Designing a minibinder against myosin light chain alkali

The target is myosin light chain alkali, with this sequence: MADLSARDVERAEFAFSIYDTEGTNVIDAVDLGNVLRALNLNPTNATIEKLGGTKKKGEKKLKLDEFLPIFSQVKKDKDQGCYEDFLECLKLYDKSENGTMLAAELSHTLLTLGERLTDQECDTVLKDCMDPEDDDGFIPYAPFLRRMCDKAAEGAGDDDNE

The starting binder: SRRMRRVLDAMLQLVVILLVLHFPEFLRRYRRVKERSGDSLEERIEVLERLVEEREERSGGENREIFEAIKRILRKIREKLGR

The two are predicted to dock like this:
């Protein structure tokens, strides 16, 4: 039961009860993802399966006491976002394992993507997120990823309630 | 919401950046497929999921960690979108 607030526990109990059709504080594990989504969490199917979710009805049951730690873990994962996943990918790219990459590679890739961003918007992202190049043209990529992920999260959190 | 759309847009751009860095040929394939698809966030995710699976199948088991990380990112994005 990790560090859930009393409000979080109340929300979790309510969402769990929706799927507890017999009122016995037990749900079918096939519904684990549905309960988590009712709590505004969006774990991957891999995470759901790792934490006890099943693909078929009737394979496994989950008690409320087993669900609450699962909810707490998924909530922690949501708070971290995708930063660690992105970082893992860049670490695999970084064959020298020195934590840096050529700024020119990043800039060129961003500018040639052809997504919704204009060249001006791409320049803004690079200016906001990328450290100055060192003498050899390299930047550290972990701070870049952190700033990109923080910029994205900042937008999501601030304007929803205007 | 408009802010959630910006979050998801930025995350999808990072996914494309990662794929191009690891697989330079991905950019040309992505552009061809993207020209024929719509511009909604759902369609952009679907295009990327399909292209990642195509590339993974041709890898013969190589680069598994890269594909798994990208697939986790795309699923997290799709689940934030609510679909």
């Amino acid at each position: 039961m990790a560090d859930l607030s009393a409000r979080d526990v109340e929300r979790a109990e309510f969402a769990f009860s929706i799927y507890d059709t017999e009122g016995t504080n037990v749900i079918d594990a096939v519904d684990l993802g549905n309960v988590l989504r009712a709590l505004n969490l969006n774990p991957t199917n891999a995470t759901i399966e790792k934490l006890g979710g099943t693909k078929k009805k009737g394979e496994k049951k989950l008690k409320l006491d087993e669900f609450l730690p699962i909810f707490s873990q998924v909530k922690k994962d949501k708070d971290q976002g995708c930063y660690e996943d992105f970082l893992e990918c860049l670490k695999l790219y970084d064959k020298s394992e020195n934590g840096t990459m050529l700024a020119a590679e990043l800039s060129h890739t961003l500018l040639t993507l052809g997504e919704r961003l204009t060249d001006q918007e791409c320049d803004t992202v690079l200016k906001d997120c990328m450290d100055p190049e060192d003498d050899d043209g390299f930047i550290p990529y972990a701070p870049f990823l952190r700033r990109m992920c923080d910029k994205a999260a900042e937008g999501a959190g601030d304007d929803d309630n205007e | 919401s408009r802010r959630m759309r910006r979050v998801l847009d930025a995350m999808l751009q990072l996914v494309v950046i990662l794929l191009v860095l690891h697989f330079p040929e991905f950019l040309r394939r992505y552009r061809r497929v993207k020209e024929r698809s719509g511009d909604s966030l759902e369609e952009r995710i679907e295009v990327l999921e399909r292209l990642v699976e195509e590339r993974e199948e041709r890898s013969g088991g190589e680069n598994r960690e890269i594909f798994e990380a990208i697939k986790r990112i795309l699923r997290k994005i799709r689940e934030k979108l609510g679909r």

None of these binders has been made or tested, so every structure and every effect on binding is a prediction.

Problem: What does Q13N+L21K, in the binder's first helix, do to the starting design?

Solution: It is predicted to improve binding and becomes the baseline. Gln13 rests on target Leu117, whereas the shorter Asn13 lies against Gly114 and hydrogen-bonds to the Glu115 backbone. Lys21 keeps leucine's packing on target Tyr93 and Glu105 and adds a salt bridge to the latter. These polar gains plausibly outweigh some lost contact with target Thr112 and Leu113, though neither mutation can be credited alone.

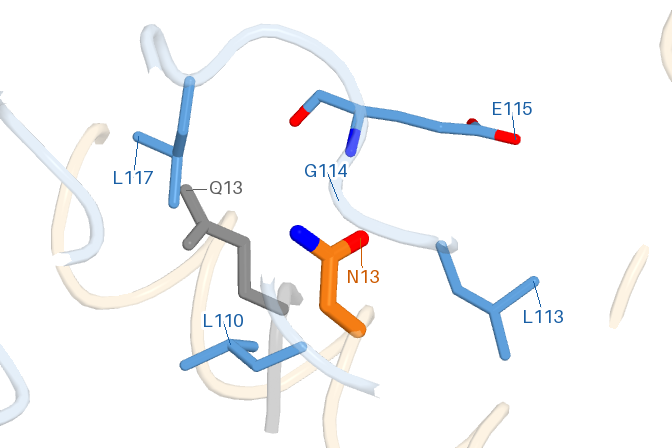
Q13N near target Gly114, Glu115 and Leu117, with the old side chain gray, the new one orange and target residues blue. These views use one predicted model apiece and draw its polar contacts as dashes; a bond that most other predictions lack is treated as absent in the text.

Problem: How does K21M+K76V, in the first and fourth helices, compare with this baseline?

Solution: The calculation disfavors it and finds no reliable binding mode. Lys21 pairs with target Glu105, while Lys76 pairs with Asp85 and hydrogen-bonds to the Gly81 backbone. Neutral side chains can form neither salt bridge, a likely reason for the decline.

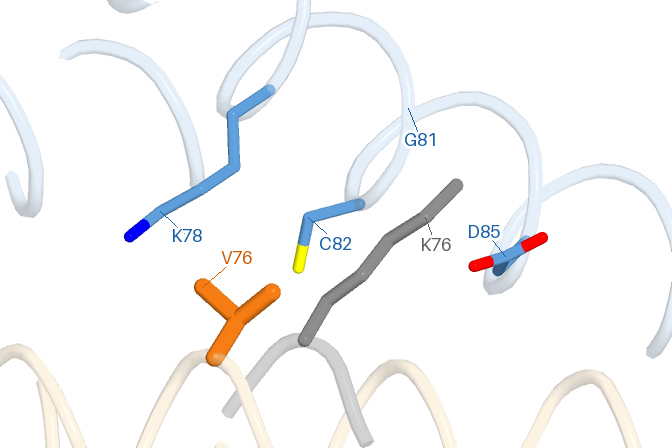
K76V beside target Gly81, Cys82 and Asp85.

Problem: What follows from R6G+K80R, near the two ends of the binder?

Solution: Predicted binding is essentially unchanged, and the baseline stays. Arg6 lies against target Leu117 and Glu121, while glycine only grazes Leu117 and Val125. Arg80 gains a hydrogen bond to the backbone of target Ala153, which lysine merely brushes, but binder Asn13 loses its own backbone bond. Gains and losses may cancel.

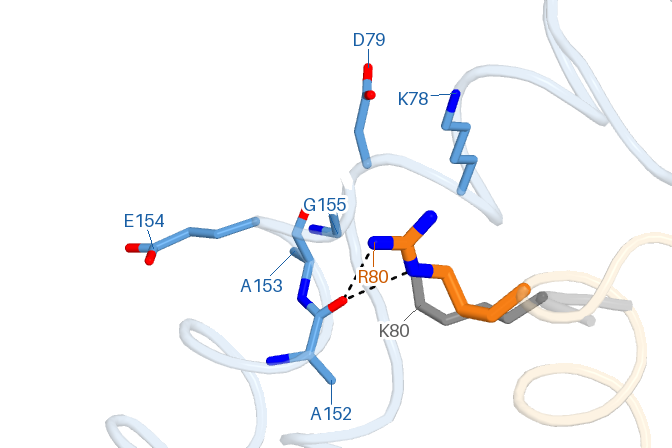
K80R near target Ala152 and Ala153.

Problem: What if glutamine returns to position 13, as part of N13Q+G82R?

Solution: Predicted binding is reduced, and the binder's placement becomes uncertain. Gly82 has no lasting target contact to lose. The longer glutamine may be unable to reproduce Asn13's bond to the target Glu115 backbone, which fits the first step, but Arg82 could also contribute.

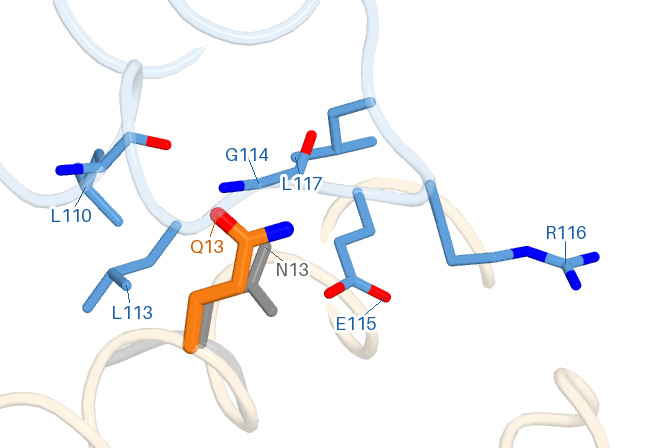
N13Q beside target Gly114, Glu115 and Leu117.

Problem: How does the fourth helix respond to I73M+K80A?

Solution: The pair is strongly disfavored by the calculation, with no dependable complex modelled. Ile73 sits against target Asp85 and Phe86, while Lys80 hardly reaches Ala152 and Ala153. Suspicion therefore falls on exchanging a compact, branched side chain for flexible methionine.

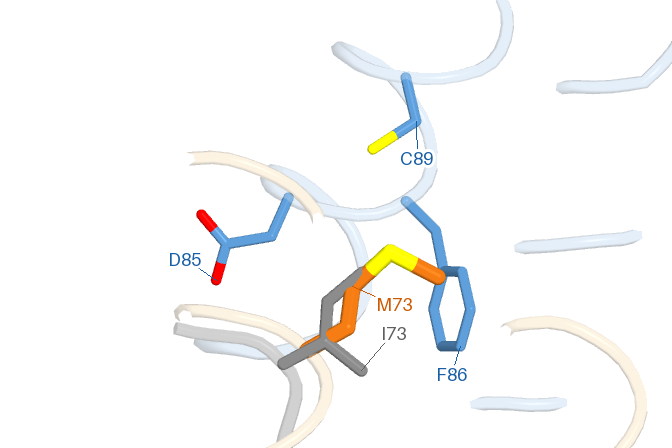
I73M laid onto the baseline's pose, with target Asp85, Phe86 and Cys89.

Problem: What about three conservative mutations in that helix, E65D+I66L+I73V?

Solution: Together they are predicted to impair binding severely, leaving no convincing fit. Glu65 skims target Glu88 and Leu92, Ile66 rests on Leu92, and valine at 73 offers less surface to Phe86. Small changes of shape may add up along one helical face.

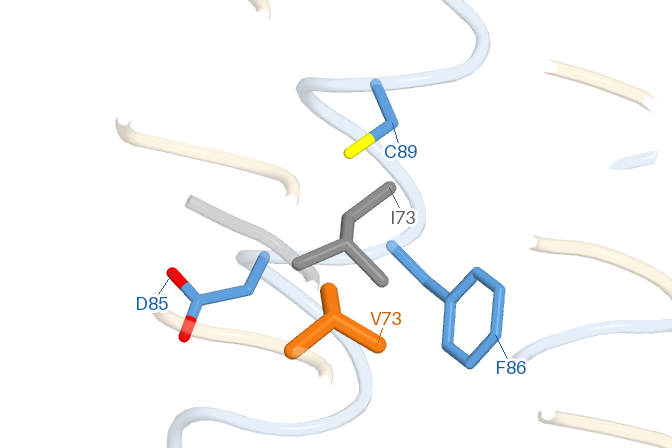
I73V beside target Asp85, Phe86 and Cys89.

Problem: What comes of R6M+V7I, early in the first helix?

Solution: The calculation has no real preference, so neither mutation is kept. Met6 trades arginine's contact with target Leu117 for Thr124 and Val125, retaining Glu121. Ile7 meets target Lys151 and Ala152 just as valine does. This stretch seems tolerant.

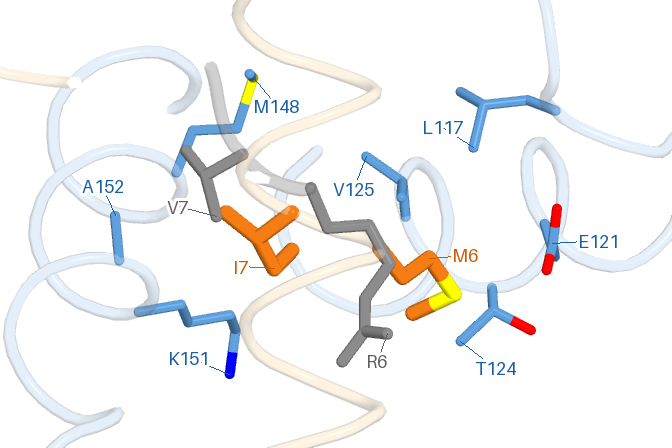
R6M+V7I among target Glu121, Thr124, Val125, Lys151 and Ala152.

Problem: Where does S1K+A69G, at the amino terminus and in the fourth helix, lead?

Solution: Predicted binding is sharply reduced, and the model cannot place the binder with confidence. Ser1 has no persistent target contact, and Ala69 only brushes target Asp85, Glu88 and Cys89, so contacts explain little. Glycine may destabilize the helix.

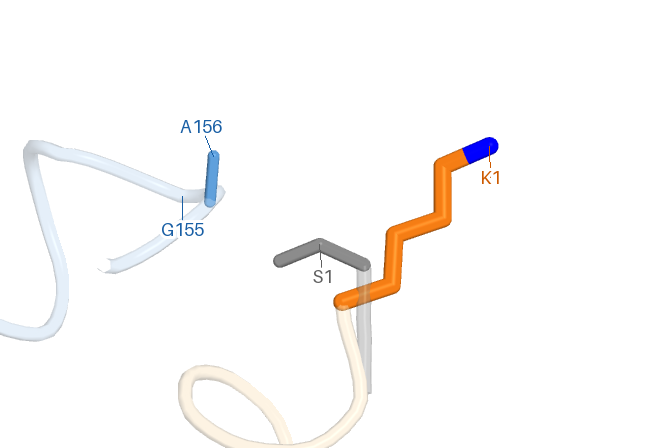
S1K near target Gly155 and Ala156.

Problem: What is the effect of M4L+M11F+Y30R, across the first two helices?

Solution: The calculation disfavors it heavily and settles on no trustworthy arrangement. Met4 touches target Gly155, Met11 nestles among Cys82, Phe86 and Met148, and Tyr30 hydrogen-bonds to Glu115. A rigid ring may not fit where methionine bends, although replacing Tyr30 could matter too.

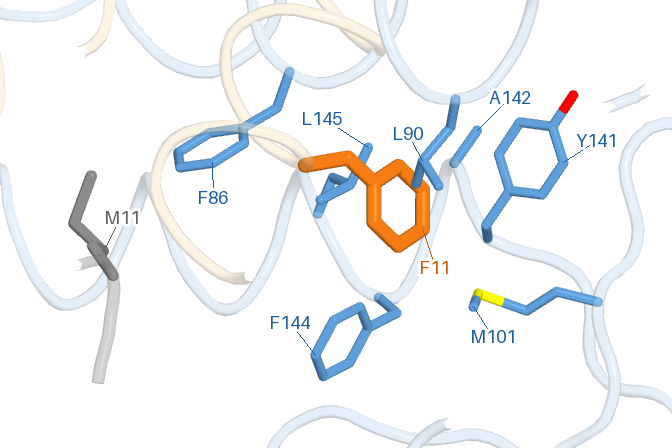
M11F laid onto the baseline's pose, near target Phe86, Phe144 and Leu145.

Problem: How does K76L+E79L+R83K, at the binder's carboxyl end, fare?

Solution: It is predicted to impair binding greatly, and the docking becomes unreliable. Glu79 lies against target Asn42, and Arg83 has no regular partner. As with valine earlier, leucine at 76 cannot bond to target Asp85 or the Gly81 backbone, probably the main cost.

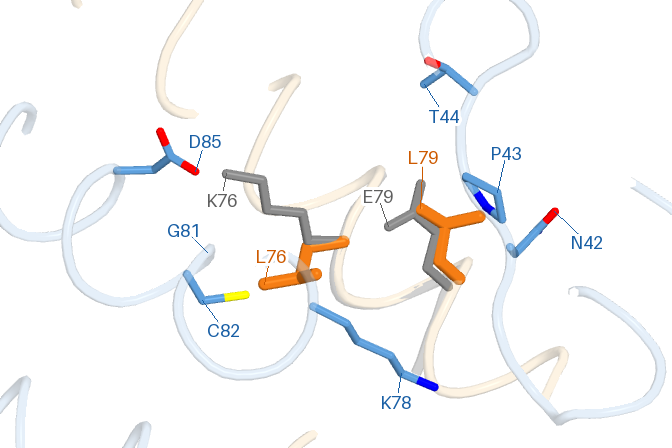
K76L+E79L laid onto the baseline's pose, with target Asn42, Gly81, Cys82 and Asp85.

Problem: What happens with K21I+R31Q, in the first and second helices?

Solution: Predicted binding is much reduced, with no well-defined complex. Arg31 scarcely meets target Leu113, so losing the Lys21 salt bridge to target Glu105 is the likelier cause. Charge may not be everything, since the starting design docks with leucine here and isoleucine's branching could also fit poorly.

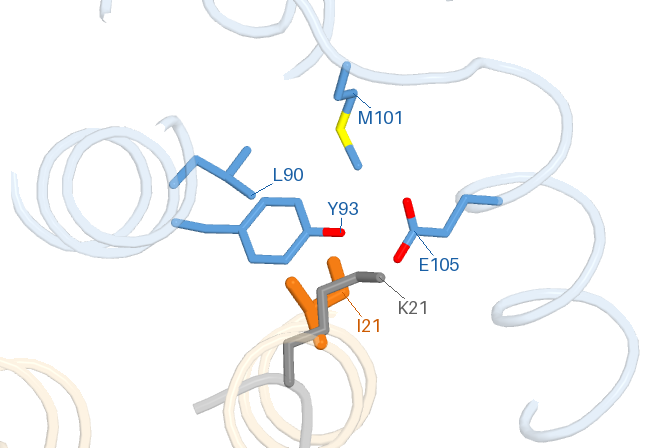
K21I beside target Tyr93 and Glu105.

Problem: What do two tyrosines, V15Y+R44Y, do in the first and third helices?

Solution: They are strongly disfavored by the calculation, which yields no credible placement. Val15 presses against target Phe86, where a large ring may lack room. Tyrosine also cannot replace Arg44's salt bridge to target Glu115. Either could be responsible.

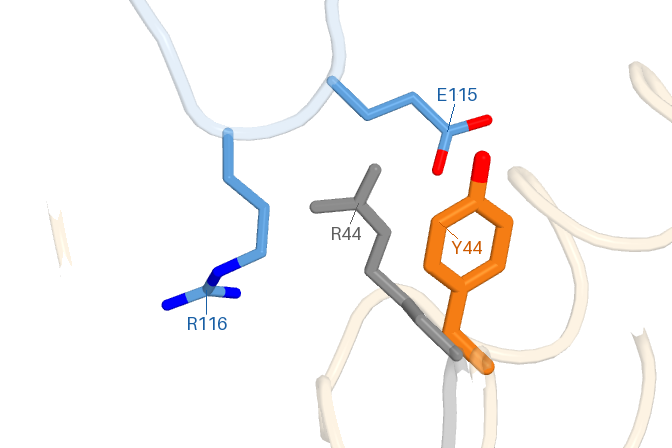
R44Y laid onto the baseline's pose, with target Glu115 and Arg116.

Problem: How does methionine at position 6 do with a different partner, in R6M+D9H?

Solution: Predicted binding is improved, and both mutations join the baseline. Met6 keeps contact with target Glu121 but leaves Leu117. His9 lies on target Arg116 and Leu117 as aspartate does, but without the salt bridge to Arg116, and binder Lys34 now reaches target Glu115. The contacts do not readily explain the gain; removing an acid may help against this acidic target.

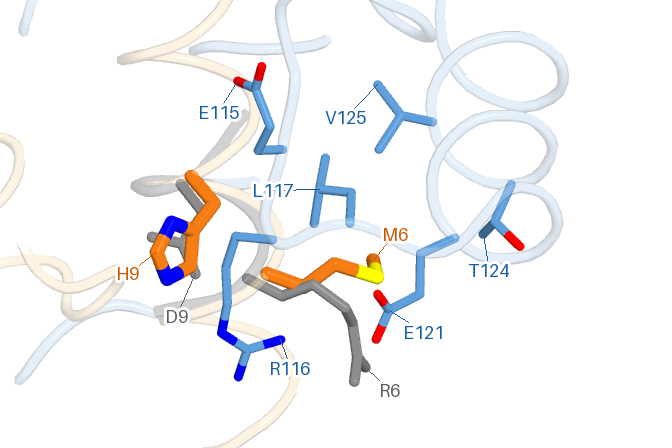
R6M+D9H near target Arg116, Leu117 and Glu121.

Problem: What does I70V+K76R do to the fourth helix of this baseline?

Solution: It is predicted to impair binding badly, and no secure fit emerges. Ile70 makes only glancing contact with target Cys89, whereas Lys76 now bridges Asp77 and Asp85 and bonds to the Gly81 backbone. Arginine keeps the charge, so the site may need lysine's smaller tip, though Val70 is not ruled out.

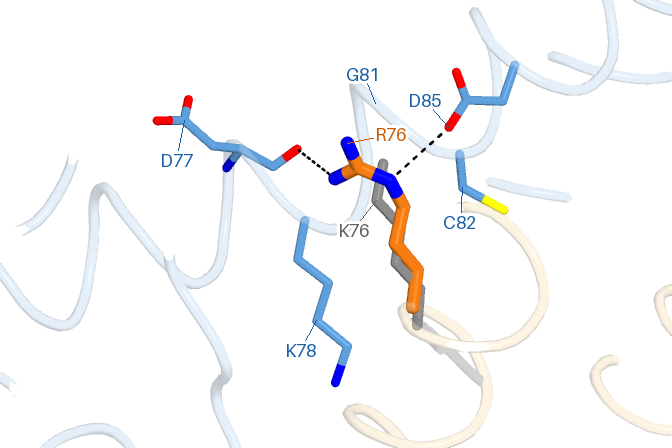
K76R among target Asp77, Gly81, Cys82 and Asp85.

Problem: What results from A10L+I17V+H22F, along the first helix?

Solution: The calculation favors it, and all three carry forward. Ala10 touches target Val125, while leucine reaches Leu117. Val17 keeps isoleucine's contacts with target Thr109 and Leu110 and adds Leu113. Phe22 gives up histidine's hydrogen bond to the target Cys89 backbone but stays on Leu92 and Tyr93. A better hydrophobic fit overall is a reasonable inference.

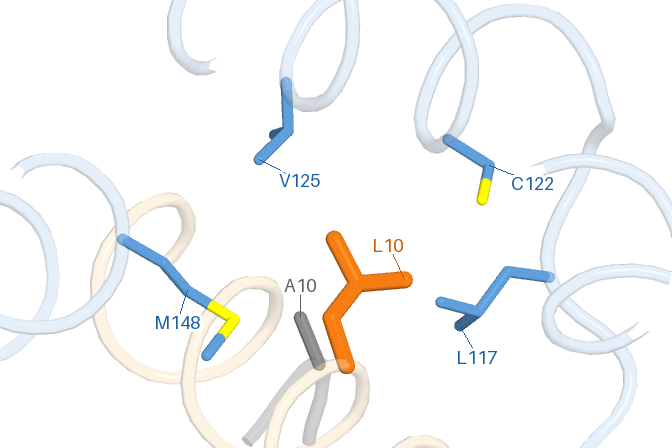
A10L near target Leu117, Val125 and Met148.

Problem: And what of M4R+V16L, in the same helix?

Solution: This step is predicted to improve binding and is kept. Met4 touches target Gly155, whereas Arg4 rests on Ala152. Leu16, like valine, only grazes target Leu113. Elsewhere, binder Met6, Met11 and Tyr30 gain packing on target Leu117, Ala152 and Glu115, respectively. Slightly closer seating or attraction to the target's acidic tail may contribute, although Arg4 forms no salt bridge.

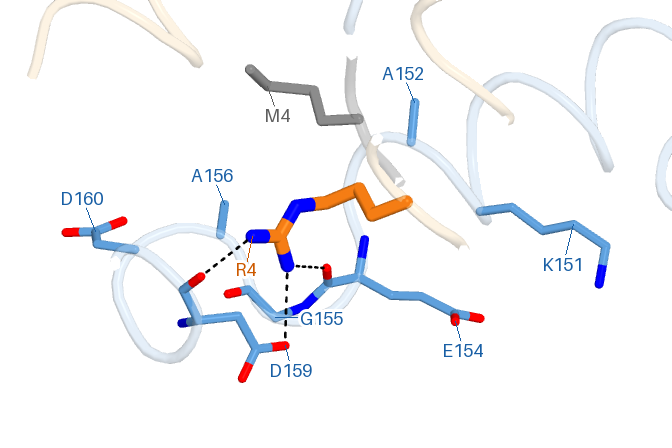
M4R near target Ala152, Gly155 and Asp159.

The best design carries M4R+R6M+D9H+A10L+Q13N+V16L+I17V+L21K+H22F. It has a confidently modelled interface, and its predicted binding is greatly improved over the start. Its sequence: SRRRRMVLHLMLNLVLVLLVKFFPEFLRRYRRVKERSGDSLEERIEVLERLVEEREERSGGENREIFEAIKRILRKIREKLGR

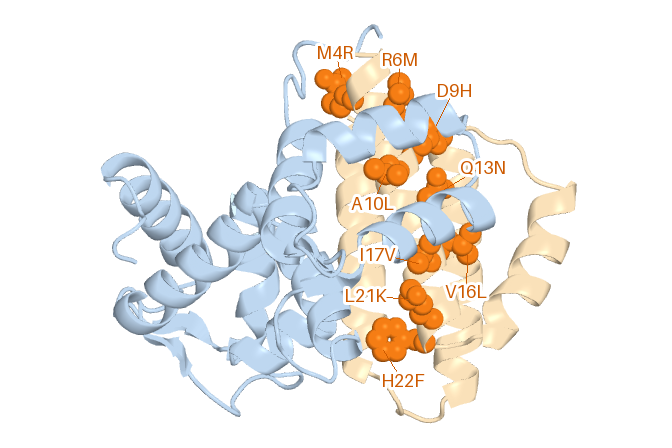
The final complex, with the target pale blue, the binder pale orange and side chains that differ from the start as orange spheres.

What, then, does this target want? The predictions favor a hydrophobic face on the binder's first helix: Leu10 and Val17 toward target Leu110 and its neighbors, Met11, Leu14, Val15 and Leu18 around target Phe86, and Phe22 on target Leu92 and Tyr93. From the fourth helix, Ile73 adds branched packing against the same Phe86.

Around this core they favor well-placed polar groups: Lys21 for target Glu105, Lys76 for Asp77 and Asp85, Arg72 for Asp85 and Glu88, and Asn13, Tyr30, Lys34 and Arg44 around Glu115. Positions 6 and 7 appear more forgiving.

They disfavor designs that replace either Lys21 or Lys76, put aromatic rings at 11 or 15, reshape Ile73, or introduce glycine at 69. Since every mutation is tried in combination, these preferences for individual positions remain inferences.